Biochemist: The target is an archaeal DUF424 domain-containing protein: MNIVMKITEIRGEILLAAADSDILGKKFREKNLHIEVFPSFYGEVKVTDEMFISSLNMCTIANLVGKHTVELAIENGYIDKDNVLYIDGVPYAQYAKMFQ

The starting binder is a nanobody: EVQLLESGGGEVQPGGSLRLSCAASGFTLQFFPTSWYRQAPGKQREWVSTIVPDGTTYYAESVKGRFTISRDNAKNTLYLQMSSLRAEDTAVYYCAKSKYLDVVLPDGEITPDYWGQGTLVTVKP

Folding the sequences together gives this model.
Amino acid sequence: MNIVMKITEIRGEILLAAADSDILGKKFREKNLHIEVFPSFYGEVKVTDEMFISSLNMCTIANLVGKHTVELAIENGYIDKDNVLYIDGVPYAQYAKMFQ
Amino acid sequence: EVQLLESGGGEVQPGGSLRLSCAASGFTLQFFPTSWYRQAPGKQREWVSTIVPDGTTYYAESVKGRFTISRDNAKNTLYLQMSSLRAEDTAVYYCAKSKYLDVVLPDGEITPDYWGQGTLVTVKP
């Protein structure tokens, strides 16, 4: 299993934070931008690709880091490849569901 | 739609205190880094403080020990408690939402995508 994720619900908003398991706890920095893949934010629980995609379908907002995690979200139609931010070669993407 | 509305500005004597509020709507404030910035007359807007989702706080050196950023998640509201105010703290204070949930600058500054209208703080001479 190549993905870690954590789900947080507050007032009807469901945040999915997911990252490639092999970058958990690492920092990436390019110019003035910085990502740290905190276990407290992304979780430490490894999940299958299918569990991750199912969670993407149910979340209202997602924060995704890493090549495998972001590519899988693109392949399943949640992320536009042109909206991916790269920091030190690491892809970062956000997804938000539109509802009232 | 994302909206940020600051309040609590006013006139204060040197050494005084004020608490600024920023009511957020259209997003869950707890999920995003959020910041206070300020702009003094004739100067560029400068970063003051940030709180990130896990509760970690950052401060510009000029305000450390005098200002405290906090939030009330139930009210979806950001605060800045200002103490030991000085003439150089006179500025319009803005709250700002980060574009990104997890991408900040090394010192805690954010990449803003939405700003409030601002609230004026005047520290009398």

Where do they meet?

Structural biologist: Every structure and binding outcome here is computed, not measured. The site consists mostly of target strands. The binder's CDR1 lies against target Ile10, Glu13 and Ile61, and CDR2 sits near helical Phe41. CDR3 runs along Asn32 to Ile35 and covers Leu85, Ile87 and Tyr92. Numbering is sequential along each chain, with no antibody scheme.

Biochemist: With the start as our baseline, what does T28R do in the first trial?

Structural biologist: It is expected to make a weaker binder. Thr28 in CDR1 grazes target Ile10, Arg11 and Glu13, while arginine cannot be placed reliably. A long cationic side chain may be unwelcome beside Arg11.

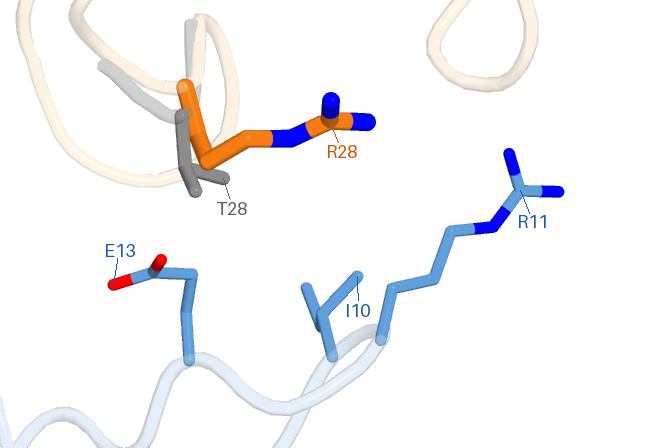
T28R near target Ile10, Arg11 and Glu13, with the old side chain gray, the new one orange and target residues blue. Here and below, any dashes link polar atoms that lie close in one sampled model; the discussion ignores those that don't recur across predictions.

Biochemist: What about D54G in CDR2?

Structural biologist: Predicted binding is about the same, so the baseline stays. Asp54 only brushes target Ser40, and glycine makes no lasting contact. The binder's Tyr100 also loses its packing against target Tyr92, without evident cost.

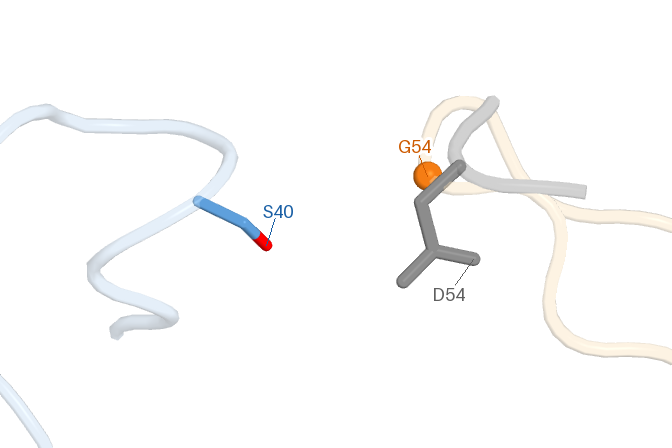
D54G beside target Ser40.

Biochemist: And D54H at the same position?

Structural biologist: Again, a comparable binder is expected, and Asp54 stays. Histidine reaches target Phe38 instead of Ser40, but that contact apparently adds little.

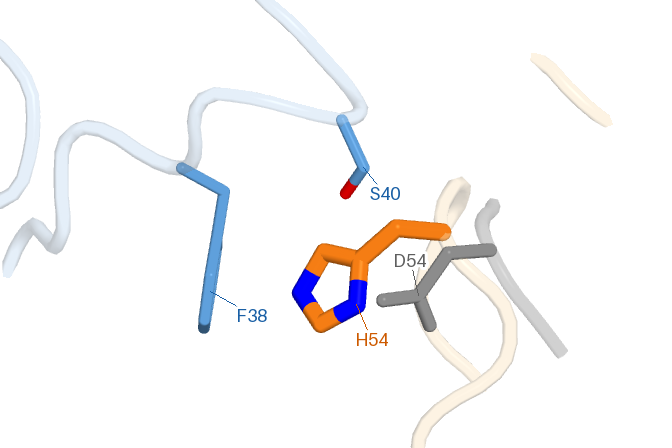
D54H with target Phe38 and Ser40.

Biochemist: How does F31I+F32W fare in CDR1?

Structural biologist: This variant is expected to be a stronger binder and becomes the baseline. Ile31 keeps the phenylalanine's contacts with target Ile10, Glu13 and Ile61, though not Leu15. Position 32 shifts from target Ile61 to Gln94. The binder's Asp102 gains side-chain hydrogen bonds to target Asn63 and Tyr92, while its backbone bond to Tyr92 and some CDR3 packing disappear. A smaller side chain beside a larger one may fit better, but neither substitution can be credited alone.

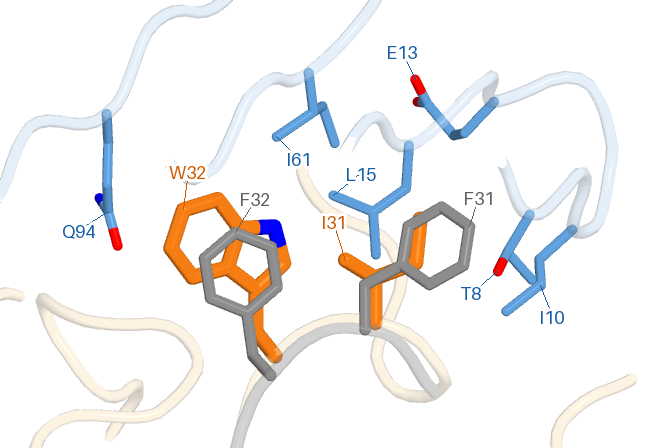
F31I+F32W among target Ile10, Glu13, Leu15, Ile61 and Gln94.

Biochemist: What happens with I31Y?

Structural biologist: A much weaker binder is expected, so Ile31 stays. Tyrosine keeps isoleucine's partners, adds target Thr8 and Leu15, and hydrogen-bonds to the backbone of Thr8, Ile10 and Glu13. Contacts elsewhere are both gained and lost, and they do not explain so large a drop. Accommodating a bulky ring with a polar tip may cost more than the new bonds repay.

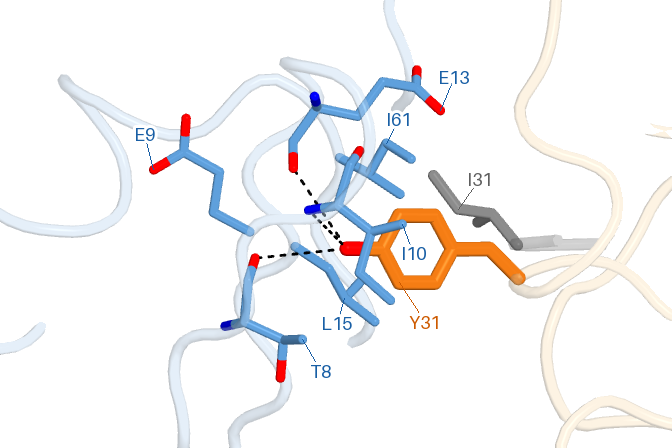
I31Y among target Thr8, Ile10, Glu13, Leu15 and Ile61.

Biochemist: In CDR3, what comes of D102W+V103M?

Structural biologist: The pair is expected to give a weaker binder and is dropped. Asp102 hydrogen-bonds to target Tyr42, Asn63 and Tyr92, whereas tryptophan only rests against Phe38 and Phe41. Met103 lacks valine's contact with target Ile35, and the backbone bond between binder Val104 and target His34 is lost. Extra bulk may displace the loop, though either substitution could be responsible.

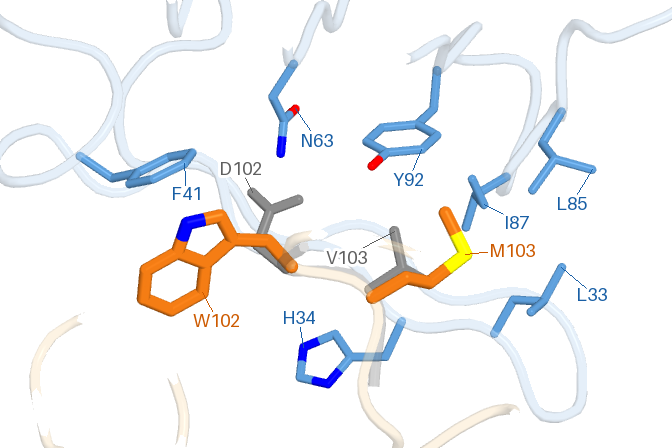
D102W+V103M with target Leu33, His34, Phe41, Asn63, Ile87 and Tyr92.

Biochemist: And T111I, further along CDR3?

Structural biologist: Expected binding hardly changes, and Thr111 remains. Isoleucine turns a glancing touch on target Leu33 into real packing, perhaps too peripheral to matter.

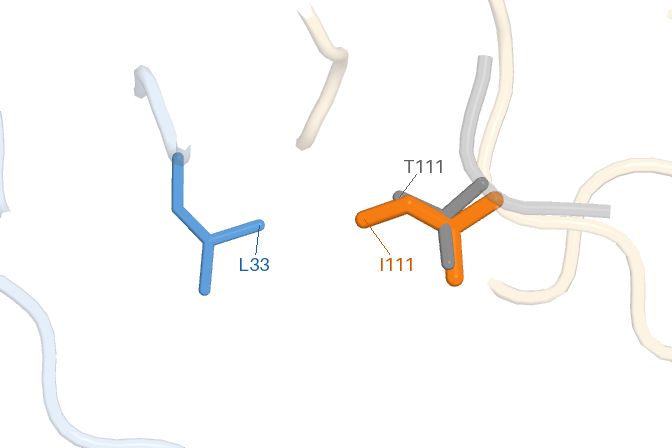
T111I beside target Leu33.

Biochemist: What does the Y100H trial show?

Structural biologist: It is expected to be a weaker binder than the baseline. Tyr100 lies against target Leu85 and Tyr92. Histidine trades these for a hydrogen bond to Gln94, and binder Val103 loses target Leu33. One polar bond seems a poor replacement for the larger ring's hydrophobic coverage.

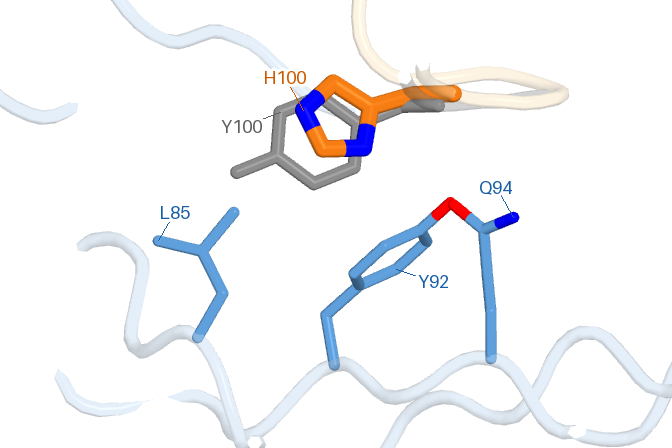
Y100H with target Leu85, Tyr92 and Gln94.

Biochemist: How about V103F?

Structural biologist: The prediction is a weaker binder, so valine is kept. Val103 nestles among target Leu33, Ile35, Ile87 and Tyr92, while phenylalanine merely skims His34 and Ile35. The ring is probably too large for this hydrophobic pocket.

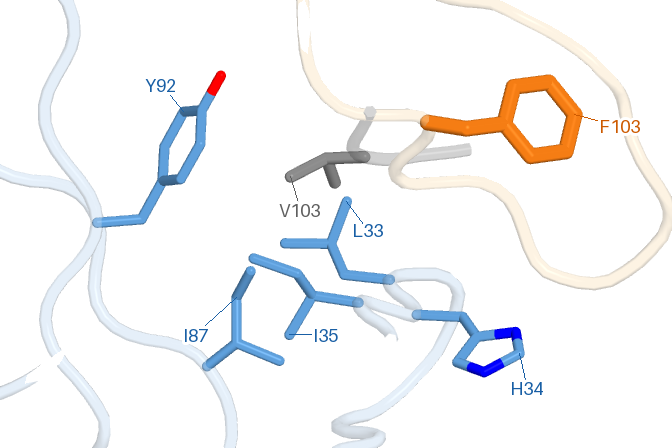
V103F with target Leu33, His34, Ile35, Ile87 and Tyr92.

Biochemist: Back in CDR2, what does P53R do?

Structural biologist: A stronger binder is expected, and it becomes the baseline. Pro53 has no consistent partner at this stage, whereas arginine reaches target Ile10 and Phe41. Its long chain may help by packing, as no salt bridge appears. Binder Thr28 also gains a hydrogen bond to target Glu13, and the backbone of framework Asn73 gains one to target Arg11, although binder Asp102 loses its side-chain bonds to Asn63 and Tyr92.

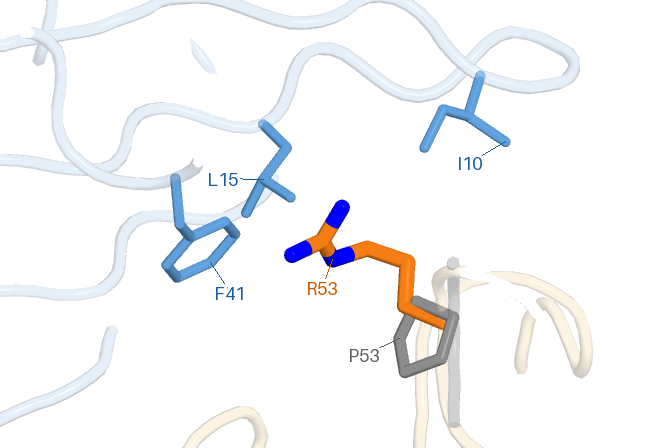
P53R with target Ile10, Leu15 and Phe41.

Biochemist: And T28S on that baseline?

Structural biologist: That is expected to be a weaker binder, so Thr28 stays. Serine does not maintain the hydrogen bond to target Glu13, and binder Asn73 loses its bond to target Arg11. Threonine's methyl group may help orient the hydroxyl.

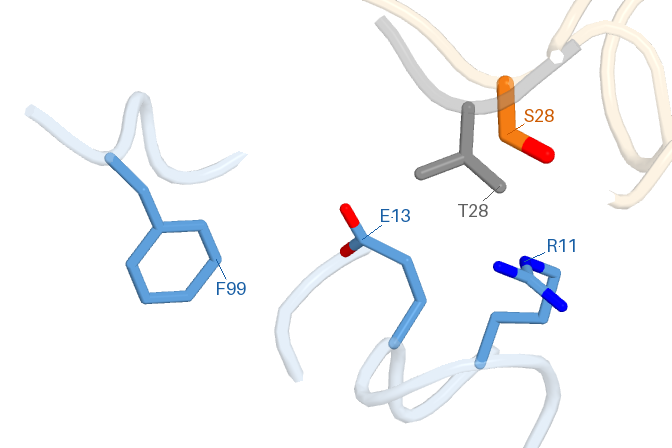
T28S near target Arg11, Glu13 and Phe99.

Biochemist: What is the effect of P106D in CDR3?

Structural biologist: It is expected to yield a stronger binder and is carried forward. Proline simply leans on target Arg29. Aspartate forms a salt bridge with it, hydrogen-bonds to His34 and pairs backbone to backbone with Asn32. It offers both a complementary charge and the backbone NH that proline lacks, which plausibly explains the gain.

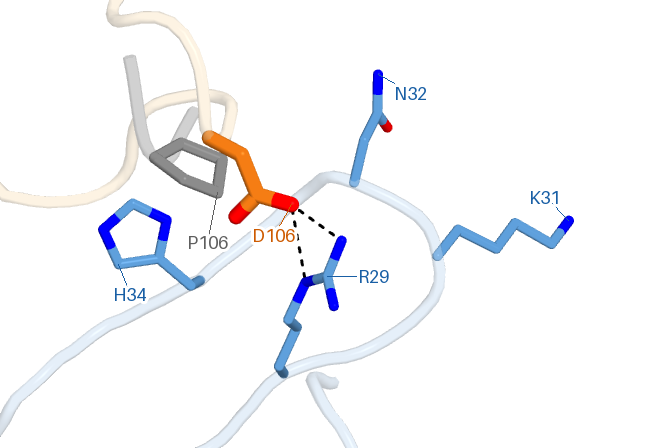
P106D with target Arg29, Lys31, Asn32 and His34.

Biochemist: And V104F, close by?

Structural biologist: This is expected to be a stronger binder, making it the new baseline. Phe104 keeps valine's backbone pairing with target His34 and adds another hydrogen bond to it from the main chain, while binder Asp106 loses its own bond to His34. Binder Arg53 picks up packing against target Ile10. The new ring has no clear partner, so the benefit may come through loop shape.

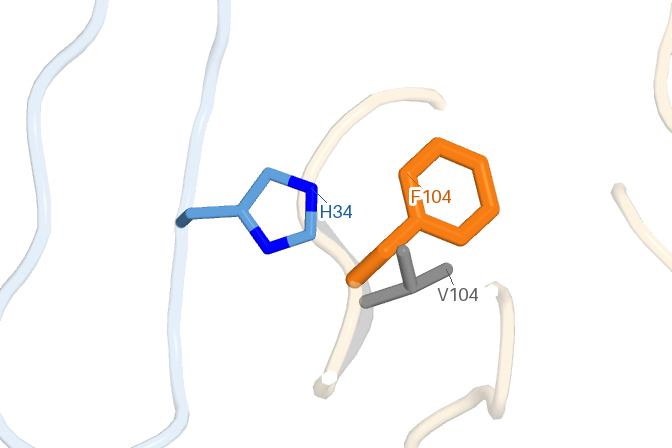
V104F beside target His34.

Biochemist: How does Y100N compare?

Structural biologist: A weaker binder is predicted, and Tyr100 is retained. Asparagine still touches target Tyr92 but loses Leu85. Histidine also gives up Leu85, which suggests that spanning both residues matters.

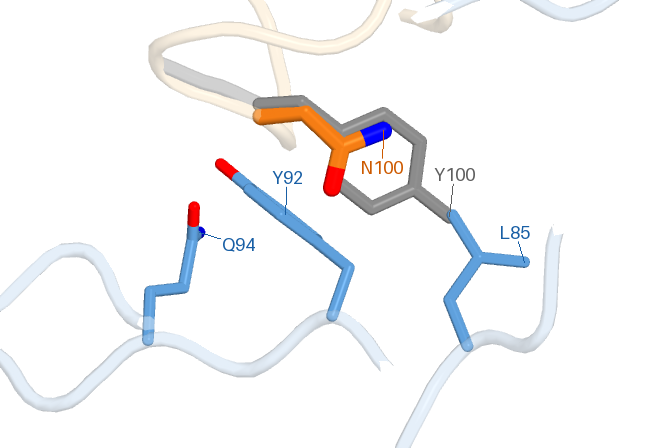
Y100N with target Leu85, Tyr92 and Gln94.

Biochemist: What about F104I+D106P?

Structural biologist: Together they are expected to make a far weaker binder, and neither is kept. Ile104 retains only the backbone pairing with target His34. Proline gives up the Arg29 salt bridge and the Asn32 backbone bond, leaving faint contacts with Asn32 and His34. The earlier P106D trial suggests that proline accounts for some of the loss, but isoleucine's share is not isolated.

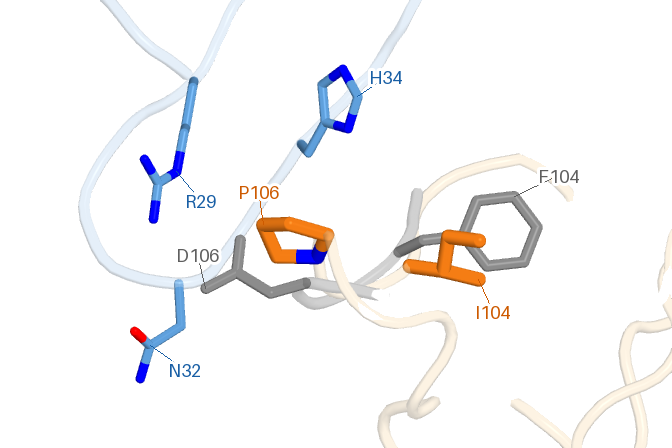
F104I+D106P with target Arg29, Asn32 and His34.

Biochemist: What does D102M do?

Structural biologist: It is expected to be a similar binder, so the baseline stands. Methionine loses aspartate's hydrogen bond and packing with target Tyr42, but keeps Ile35, Phe41 and the backbone bond to Tyr92. New packing against Phe38 and Tyr92 may compensate, so a charge here seems dispensable.

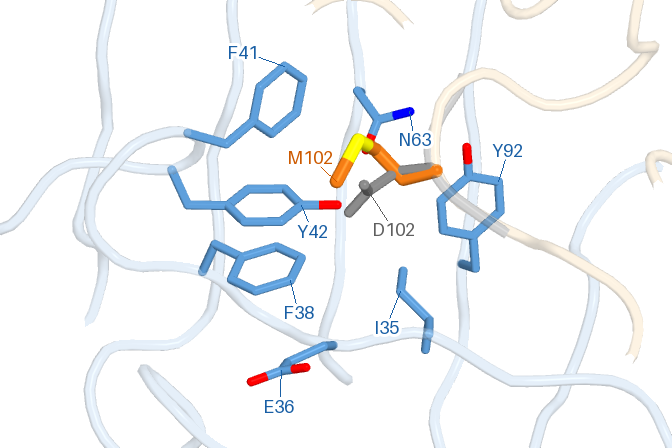
D102M among target Ile35, Phe38, Phe41, Tyr42 and Tyr92.

Biochemist: And L105Q?

Structural biologist: Predicted strength is essentially unchanged, and Leu105 stays. Glutamine keeps the contact with target Asn32 but not Leu33, and binder Arg53 slips off target Ile10. This position appears to tolerate a polar side chain.

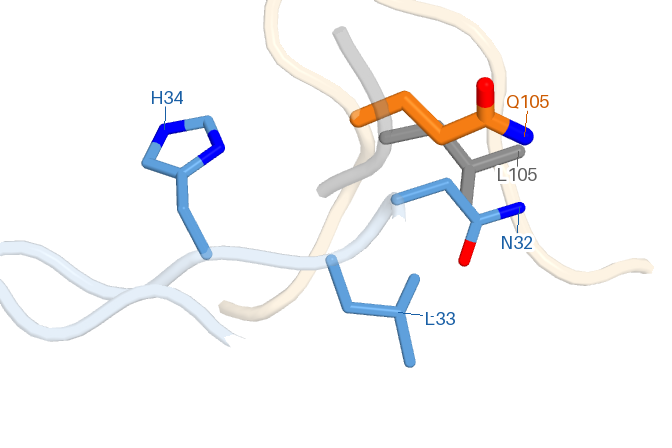
L105Q with target Asn32, Leu33 and His34.

Biochemist: Which design ranks best overall?

Structural biologist: The one carrying F31I+F32W+P53R+V104F+P106D. It is expected to be a much stronger binder than the start, and its interface is confidently modelled. Its sequence is: EVQLLESGGGEVQPGGSLRLSCAASGFTLQIWPTSWYRQAPGKQREWVSTIVRDGTTYYAESVKGRFTISRDNAKNTLYLQMSSLRAEDTAVYYCAKSKYLDVFLDDGEITPDYWGQGTLVTVKP

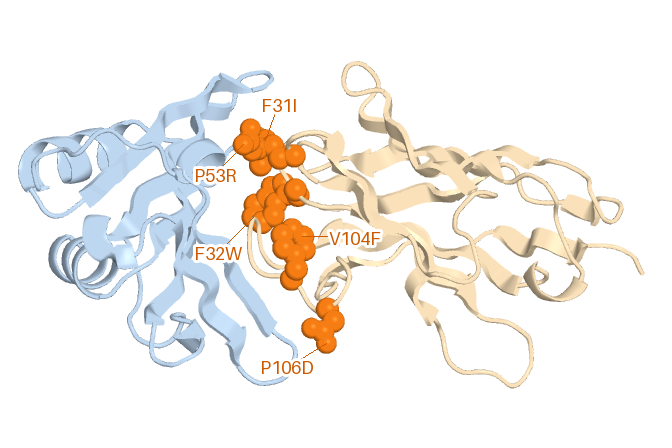
The final complex, with the target pale blue, the binder pale orange and side chains that differ from the start as orange spheres.

Biochemist: So what does this target want from a binder?

Structural biologist: The predictions favor a CDR3 that combines backbone hydrogen bonds with closely fitted hydrophobic packing. Tyr100 spans target Leu85 and Tyr92, and a compact Val103 fills the pocket around target Leu33, Ile35 and Ile87. Phe104 pairs its backbone with target His34, while an acidic Asp106 engages target Arg29 and Asn32. In the other loops, they favor Thr28, Ile31 together with Trp32, and a long Arg53 reaching target Ile10 and Phe41.

Binder positions 54, 105 and 111 tolerate the substitutions tried, and 102 accepts methionine. The predictions argue against arginine or serine at 28, tyrosine at 31, smaller polar residues at 100, phenylalanine at 103, the D102W+V103M pair and proline at 106.